# A nanobody against HypC, mutation by mutation

The surface this nanobody covers on HypC is a largely nonpolar patch formed by short strands and the loops between them. HypC is a small bacterial protein that helps hydrogenase enzymes mature.

HypC sequence: MCLAVPGKLIEKKENTGVVELMGVKREVSLILCPSASVNDYVLVHAGFVIDVVDEEAALATIKLLQELEEKNAEHHFAN

Starting nanobody (VHH) sequence: QVQLQESGGGLVQAGGSLRLSCAASGSTSGISAMGWYRQAPGKEREFVAAISDIGTANYADSVKGRFTISRDNAKNTVYLQMNSLKPEDTAVYYCAVYYEDNVLPAYWGQGTQVTVSS

Computed backbone of the complex, before any changes:
């Protein structure tokens, strides 16, 4: 099971925020990582930001996830 | 439906130590994080510390280096070790539980009084 998912912090309000991954937004708690800032790439576990991560590493992981999603969609339509 | 039972509060001299405990019961499989908040007379409830189910922890700046949060996942119990206590730490301490995908605490304990005398 994946313990954490990368995403971009796009909104921050006190101890909550919004993380975006591949167009999907979700509300998160920042109580465990209050140093995260808008436009940081972060790891999310169970609705909490738990770390700020390197942008290049996050983008590489996101790109891989996007490629896997595209491959799955191609197989369904090529049926 | 999570029930919380705090313990460990009391009266202590400045510079002393106390250890708070909070045991969760009921539908505990949905607990994502546990923590502590406190409320002094005439003030708003404030964050003290929290710890996730995988051990990620954070503290209010006012308690960093003096307080340590830990948890026993098997017992669904969170602990707060409070060292180098100051009169400013006097408050009712509340156990708080984050549940599933809620971004704010979903369940609260009854509170336990901590009084630090100078």
């Amino acid at each position: 099971m994946c313990l954490a998912v990368p995403g971009k912090l796009i909104e921050k309000k006190e101890n909550t925020g919004v993380v975006e991954l591949m167009g999907v937004k979700r509300e998160v708690s920042l109580i465990l990582c209050p140093s995260a800032s808008v436009n940081d790439y972060v790891l999310v576990h169970a609705g909490f930001v738990i770390d700020v991560v390197d942008e290049e590493a996050a983008l590489a992981t996101i790109k891989l996830l996007q490629e896997l999603e595209e491959k799955n969609a191609e197989h369904h339509f090529a049926n | 439906q999570v029930q919380l039972q705090e313990s460990g509060g009391g009266l202590v001299q400045a510079g002393g130590s106390l250890r708070l405990s909070c045991a969760a019961s009921g539908s505990t499989s949905g607990i994502s994080a546990m923590g502590w908040y406190r409320q002094a007379p005439g003030k708003e409830r404030e964050f003290v510390a929290a710890i996730s189910d995988i051990g990620t922890a954070n503290y209010a700046d006012s308690v960093k280096g003096r307080f340590t949060i830990s948890r026993d996942n098997a017992k669904n119990t969170v602990y707060l070790q409070m060292n180098s206590l100051k009169p400013e730490d006097t408050a009712v301490y509340y156990c708080a539980v984050y549940y599933e995908d809620n971004v704010l605490p979903a369940y609260w304990g009854q509170g336990t009084q901590v009084t630090v005398s100078s």

Residues are numbered sequentially along each chain, without an antibody numbering scheme. Nothing here is tested at the bench: all structures and effects on binding are a model's predictions.

At the start, the nanobody's CDR2 loop lies against HypC's Ile31, Leu32, Pro34, His45 and Ile50. CDR1 touches the target's Phe48, while CDR3 reaches Ile31, Phe48, Thr16 and the strand from Glu27 to Ser29. Each design is made from, and compared with, the best one so far, called the template. Mutations are always in the nanobody.

## Serine 52 to aspartate and aspartate 53 to glycine

Both positions are in CDR2. Ser52 only grazes the target's Leu32, while Asp53 forms a hydrogen bond with the target's His45.

The pair is disfavored by the calculation, and the template stands. Asp52 rests against Leu32 and the nanobody's Ser32 picks up the target's Phe48, but Gly53 makes no lasting contact. Moving the carboxylate from a histidine partner to a greasy leucine is probably a poor trade, although either mutation could be responsible.

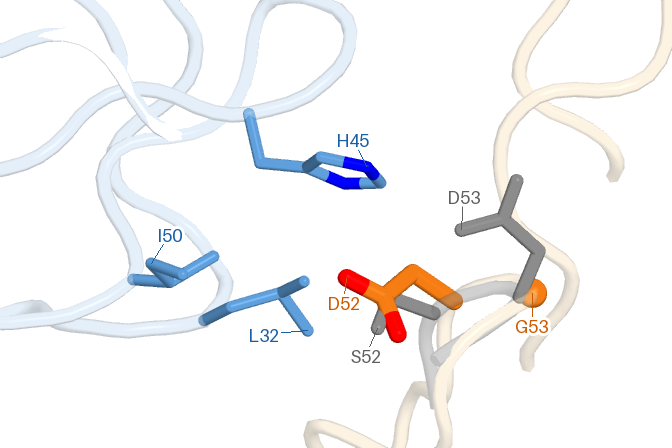
Serine 52 to aspartate and aspartate 53 to glycine near HypC's Leu32, His45 and Ile50, with old side chains gray, new ones orange and target residues blue. These views use one predicted model apiece and draw its polar contacts as dashes; the text follows the consensus of the predictions, so the two can differ.

## Tyrosine 98 to serine

Tyr98, in CDR3, lays its ring against the target's Ile31 and Phe48.

This design is expected to be a weaker binder and is set aside. The model cannot place it on HypC with confidence, so there are no new contacts to read. Serine is presumably too short and polar to span two hydrophobic side chains.

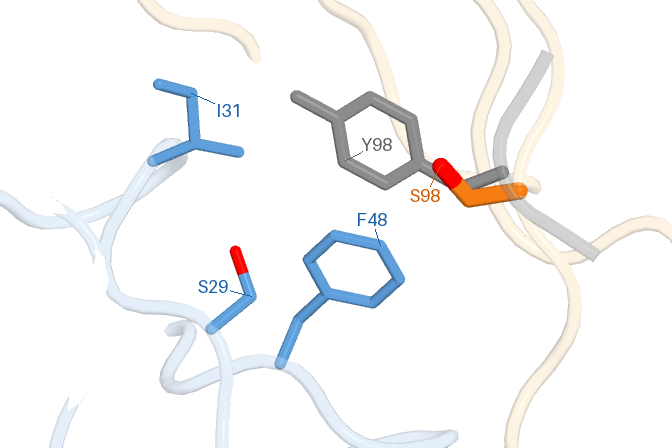
Tyrosine 98 to serine, with HypC's Ser29, Ile31 and Phe48.

## Serine 32 to proline and isoleucine 54 to threonine

Ser32, in CDR1, brushes the target's Ala46 and Phe48. Ile54, in CDR2, leans on the target's His45.

The calculation disfavors the combination, so neither mutation is kept. No reliable binding arrangement emerges. Proline may constrain CDR1 awkwardly, and threonine offers His45 less nonpolar surface, but the two effects cannot be separated.

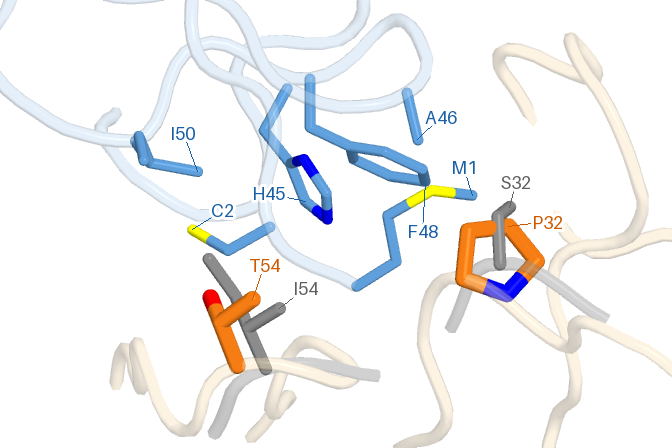
Serine 32 to proline and isoleucine 54 to threonine, with HypC's Met1, Cys2, His45, Ala46, Phe48 and Ile50.

## Isoleucine 54 to phenylalanine and tyrosine 98 to arginine

These mutations replace Ile54, which sits against the target's His45, and Tyr98, which bridges the target's Ile31 and Phe48.

The result is expected to be a much weaker binder, and the template is unchanged. Its placement on HypC is uncertain. Arginine would bring a charge to a hydrophobic spot and phenylalanine might crowd His45; either or both could account for the drop.

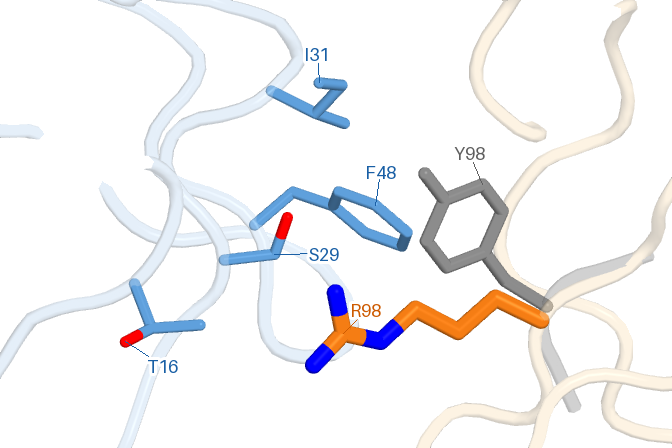
Tyrosine 98 to arginine, laid onto the template's pose, with HypC's Thr16, Ser29, Ile31 and Phe48.

## Proline 105 to serine

Pro105 lies in CDR3 and has no persistent contact with HypC.

This design is favored by the calculation and becomes the template. Ser105 stays clear of the target too, but contacts shift elsewhere. The nanobody's Ser32 now meets Phe48, its Glu100 meets Ala46, and its Val103 gains Gly47 while leaving Thr16. Framework Phe47 loses the target's Ile31, and CDR2's Thr56 loses Leu32. Proline restricts the backbone, so removing it may let CDR3 settle closer to HypC's Ala46 and Gly47.

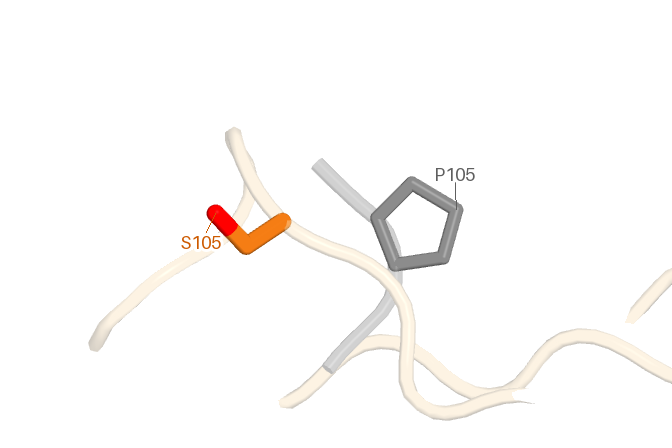
Proline 105 to serine, with no HypC residue near enough to be drawn.

## Isoleucine 54 to valine

Ile54 rests on the target's His45, and valine shortens it by one carbon.

A weaker binder is expected, so isoleucine stays. Val54 still touches His45, and the contacts alone do not explain the loss. The smaller side chain may simply cover the ring less well.

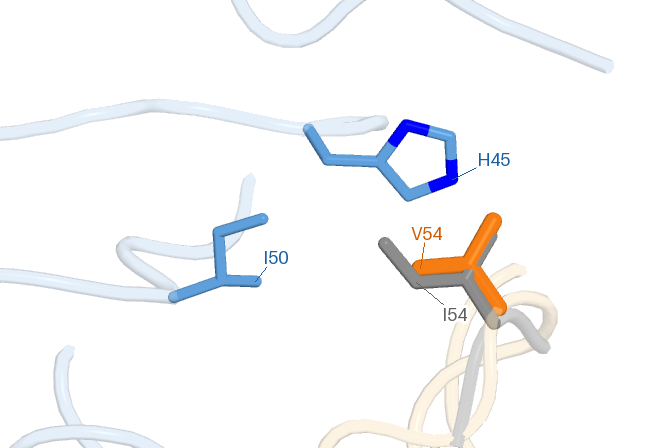
Isoleucine 54 to valine, with HypC's His45 and Ile50.

## Isoleucine 51 to phenylalanine

Ile51, at the base of CDR2, makes only glancing contact with the target's Leu32.

The calculation strongly disfavors this design, which is dropped. The model finds no dependable way to seat it on HypC. This position usually points into a nanobody's core, so a bulky ring may distort the loop that presents Asp53, Ile54 and Asn58.

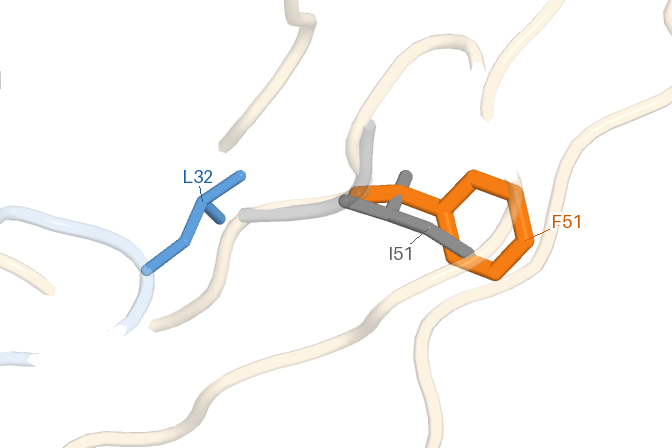
Isoleucine 51 to phenylalanine, laid onto the template's pose, with HypC's Leu32.

## Tyrosine 98 to tryptophan

Here a larger aromatic side chain replaces the Tyr98 ring that lies against the target's Ile31 and Phe48.

The design is expected to bind about as well as the template, which keeps its tyrosine. Trp98 touches the same partners. Set beside serine, this suggests that a broad ring matters here, while extra size adds little.

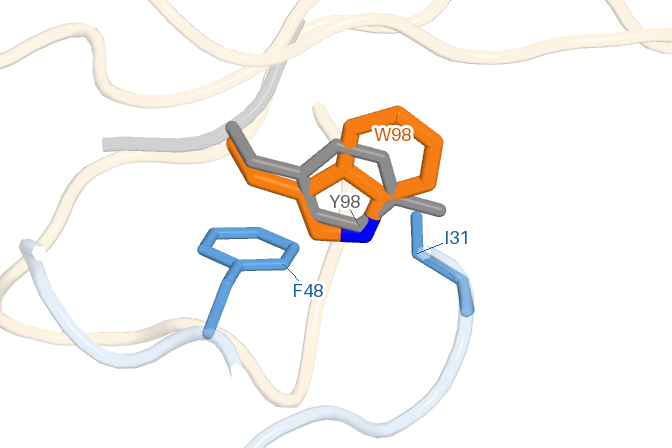
Tyrosine 98 to tryptophan, with HypC's Ile31 and Phe48.

## Valine 103 to proline

In the template, CDR3's Val103 nestles against the target's Val28, Ser29, Gly47 and Phe48.

The calculation neither favors nor disfavors proline, and the template is retained. Pro103 holds on to Gly47 and Phe48, while its neighbor Leu104 takes over Val28 and Ser29. The loop seems to cover much the same surface with the work divided differently.

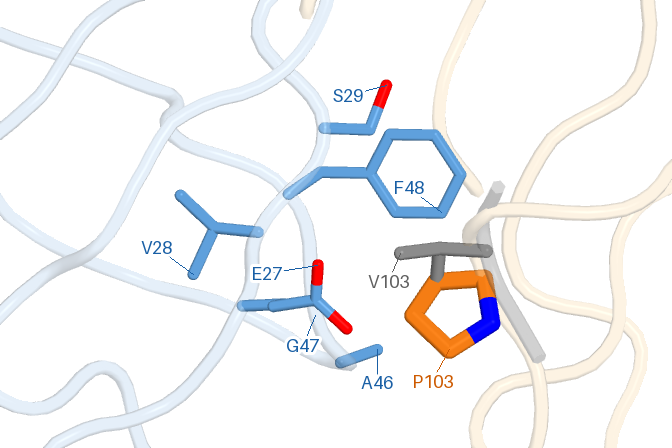
Valine 103 to proline, with HypC's Glu27, Val28, Ser29, Ala46, Gly47 and Phe48.

## Glutamate 100 to phenylalanine

Glu100, in CDR3, lies against the target's Ala46.

This design is expected to be a weaker binder and is not carried forward. Phe100 also touches Ala46 and finds no further partner, so the contacts offer no clear reason. Perhaps a lone alanine methyl group leaves most of the ring exposed to water, where glutamate is more comfortable.

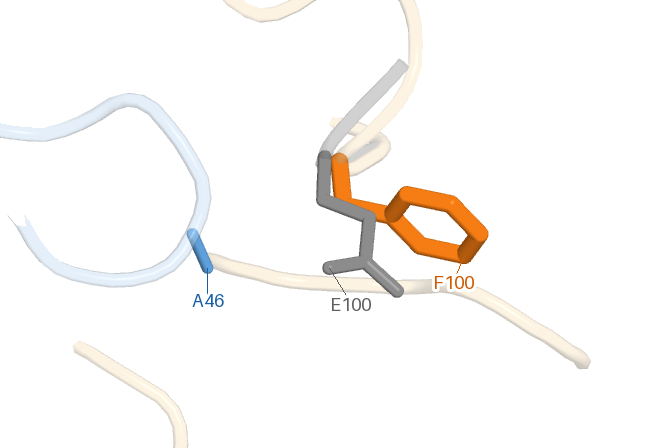
Glutamate 100 to phenylalanine, with HypC's Ala46.

## Alanine 50 to aspartate

Ala50, where CDR2 begins, lightly touches the target's Ile31 and Leu32.

Aspartate is heavily disfavored by the calculation, so alanine remains. The design has no trustworthy position on HypC. A carboxylate beside these hydrocarbon side chains would probably shed water without gaining a polar partner.

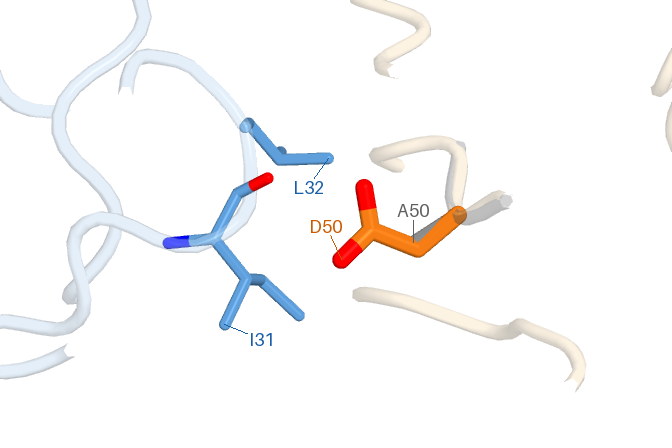
Alanine 50 to aspartate, laid onto the template's pose, with HypC's Ile31 and Leu32.

## Alanine 33 to valine

Ala33, in CDR1, sits against the target's Phe48.

The design is expected to be a stronger binder and takes over as the template, with Ser105 retained. Val33 keeps Phe48 and also reaches the target's Leu32. Its added methyl groups plausibly fill spare room between these hydrophobic residues.

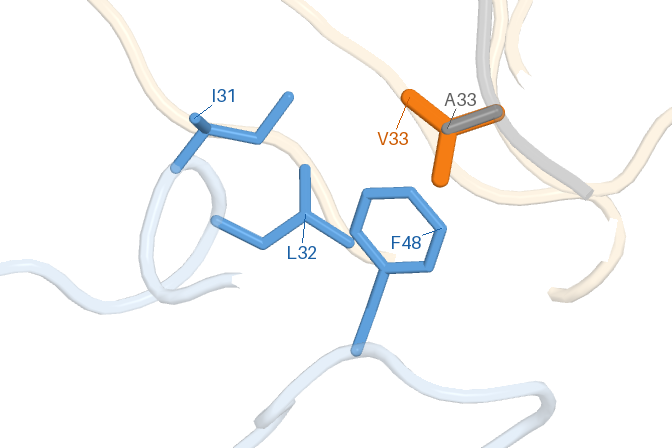
Alanine 33 to valine, with HypC's Ile31, Leu32 and Phe48.

## Serine 32 to alanine and valine 103 to proline

Ser32 of CDR1 rests on the target's Phe48, and Val103 of CDR3 on the target's Val28, Ser29, Gly47 and Phe48.

The calculation favors this pair, and both mutations join the template. Ala32 merely skims Ala46, while Pro103 keeps all of valine's partners. The nanobody's Asp101 now lies against the target's Ala46 and forms a backbone-to-backbone hydrogen bond with it, though Val33 loses touch with Leu32.

That new bond may help anchor CDR3. Proline alone made little difference on an earlier template, and alanine is not tried alone, so the gain cannot be assigned to either.

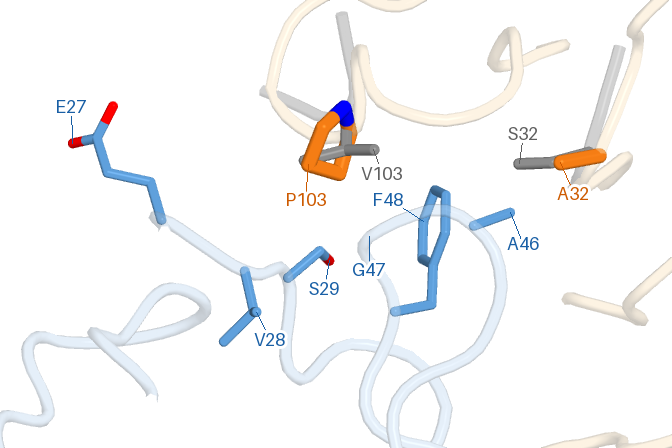
Serine 32 to alanine and valine 103 to proline, with HypC's Glu27, Val28, Ser29, Ala46, Gly47 and Phe48.

## Tyrosine 98 to tryptophan, alongside Val33 and Pro103

Tyr98 still spans the target's Ile31 and Phe48 in the updated template.

With tryptophan, predicted binding is essentially unchanged, and tyrosine is kept. Trp98 meets the same residues, and the nanobody's Val33 regains Leu32. Either ring appears to cover this spot adequately.

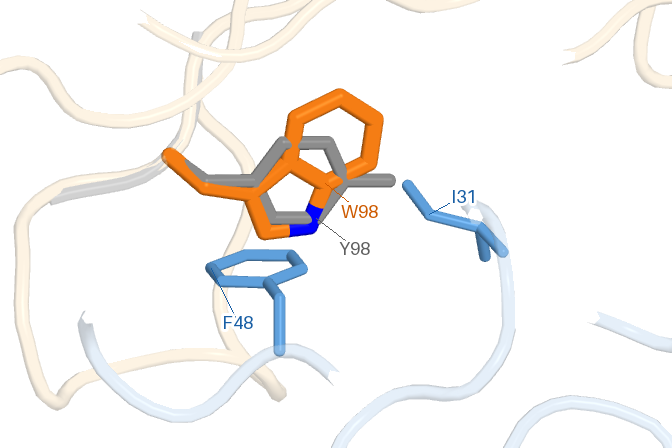
Tyrosine 98 to tryptophan, with HypC's Ile31 and Phe48.

## Alanine 50 to arginine

Ala50 sits just within reach of the target's Ile31 and Leu32.

This design is expected to be a far weaker binder and is discarded. Arg50 lies along Ile31 and hydrogen-bonds to its backbone, and the nanobody's Ala32, Val33 and Leu104 gain Phe48, Leu32 and Ser29, respectively. However, the nanobody's Asn58 loses its own bond to the Ile31 backbone and its contact with Pro34, and the bond from Asp101 to Ala46 disappears.

Arginine seems to displace better interactions than it supplies. With both charges disfavored here, the site probably suits a small, neutral residue.

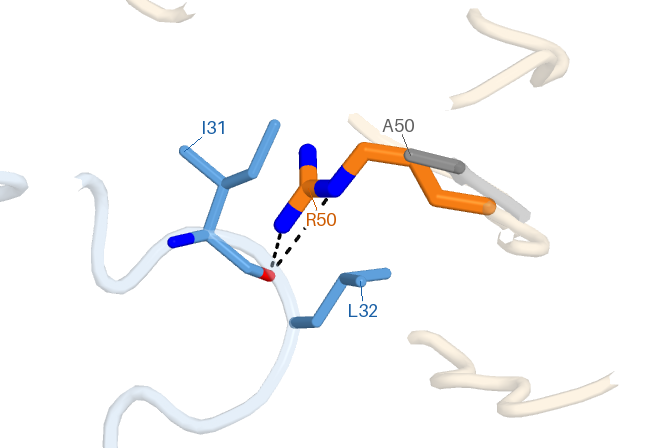
Alanine 50 to arginine, with HypC's Ile31 and Leu32.

## Tyrosine 98 to serine and aspartate 101 to glutamate

Both positions are in CDR3. Tyr98 covers the target's Ile31 and Phe48, and Asp101 contacts the target's Ala46, including through their backbone hydrogen bond.

The pair is strongly disfavored by the calculation, and the template holds. Ser98 touches only Phe48, Glu101 has no stable partner, and the nanobody shifts on HypC. Its Asn58 lets go of Ile31, Leu32 and Pro34, while its Tyr37 bonds to the Ile31 backbone and its Ala32 and Val33 gain Phe48 and Leu32. Serine alone was disfavored earlier, so the missing ring likely contributes; glutamate's share is unknown.

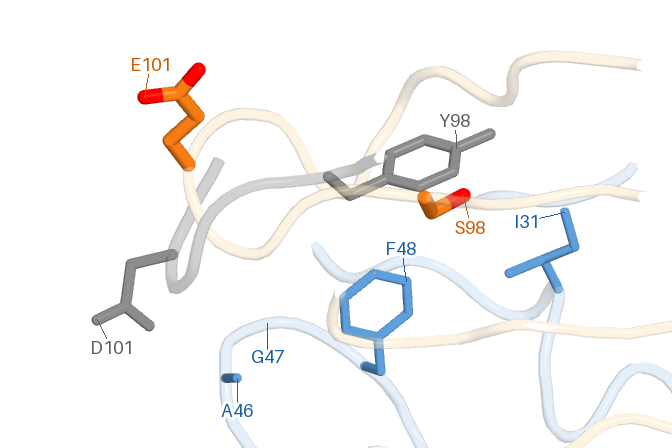
Tyrosine 98 to serine and aspartate 101 to glutamate, with HypC's Ile31, Ala46, Gly47 and Phe48.

## The best design and what HypC wants

The best design carries serine 32 to alanine, alanine 33 to valine, valine 103 to proline and proline 105 to serine. It is expected to be a much stronger binder than the starting nanobody, and its interface is modelled with confidence.

Final sequence: QVQLQESGGGLVQAGGSLRLSCAASGSTSGIAVMGWYRQAPGKEREFVAAISDIGTANYADSVKGRFTISRDNAKNTVYLQMNSLKPEDTAVYYCAVYYEDNPLSAYWGQGTQVTVSS

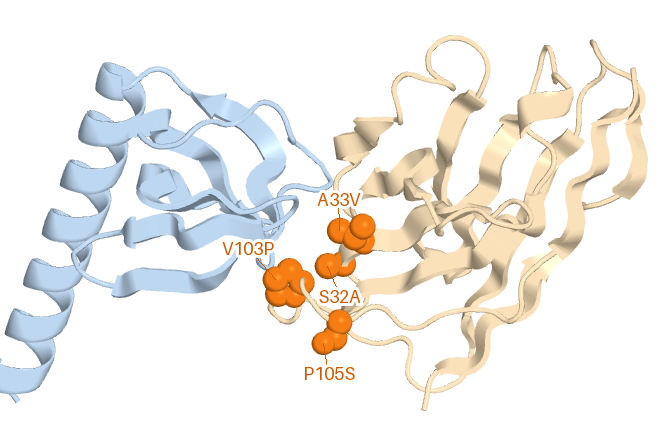
The whole final complex, with HypC pale blue, the nanobody pale orange and side chains that differ from the start as orange spheres.

The predictions favor nonpolar cover for HypC's Ile31 and Phe48. On the nanobody, that means tyrosine or tryptophan at 98, valine over alanine at 33, and a compact proline or valine at 103, which also covers the target's Val28, Ser29 and Gly47. Leu104 extends the interface to HypC's Thr16 and Glu27. In CDR2, Thr56 meets the target's Ile50, and isoleucine is preferred over valine at 54, against Cys2 and His45.

Hydrogen bonds border this patch in the favored arrangement: the nanobody's Asp53 to His45, Asn58 to the Ile31 backbone, and Asp101 to the Ala46 backbone. Serine is preferred over proline at 105, apparently through its effect on the CDR3 loop.

The predictions argue against a charged residue at nanobody position 50, phenylalanine at 51 or 100, and giving up the aromatic ring at 98. They favor close-fitting nonpolar side chains that leave the surrounding hydrogen bonds intact.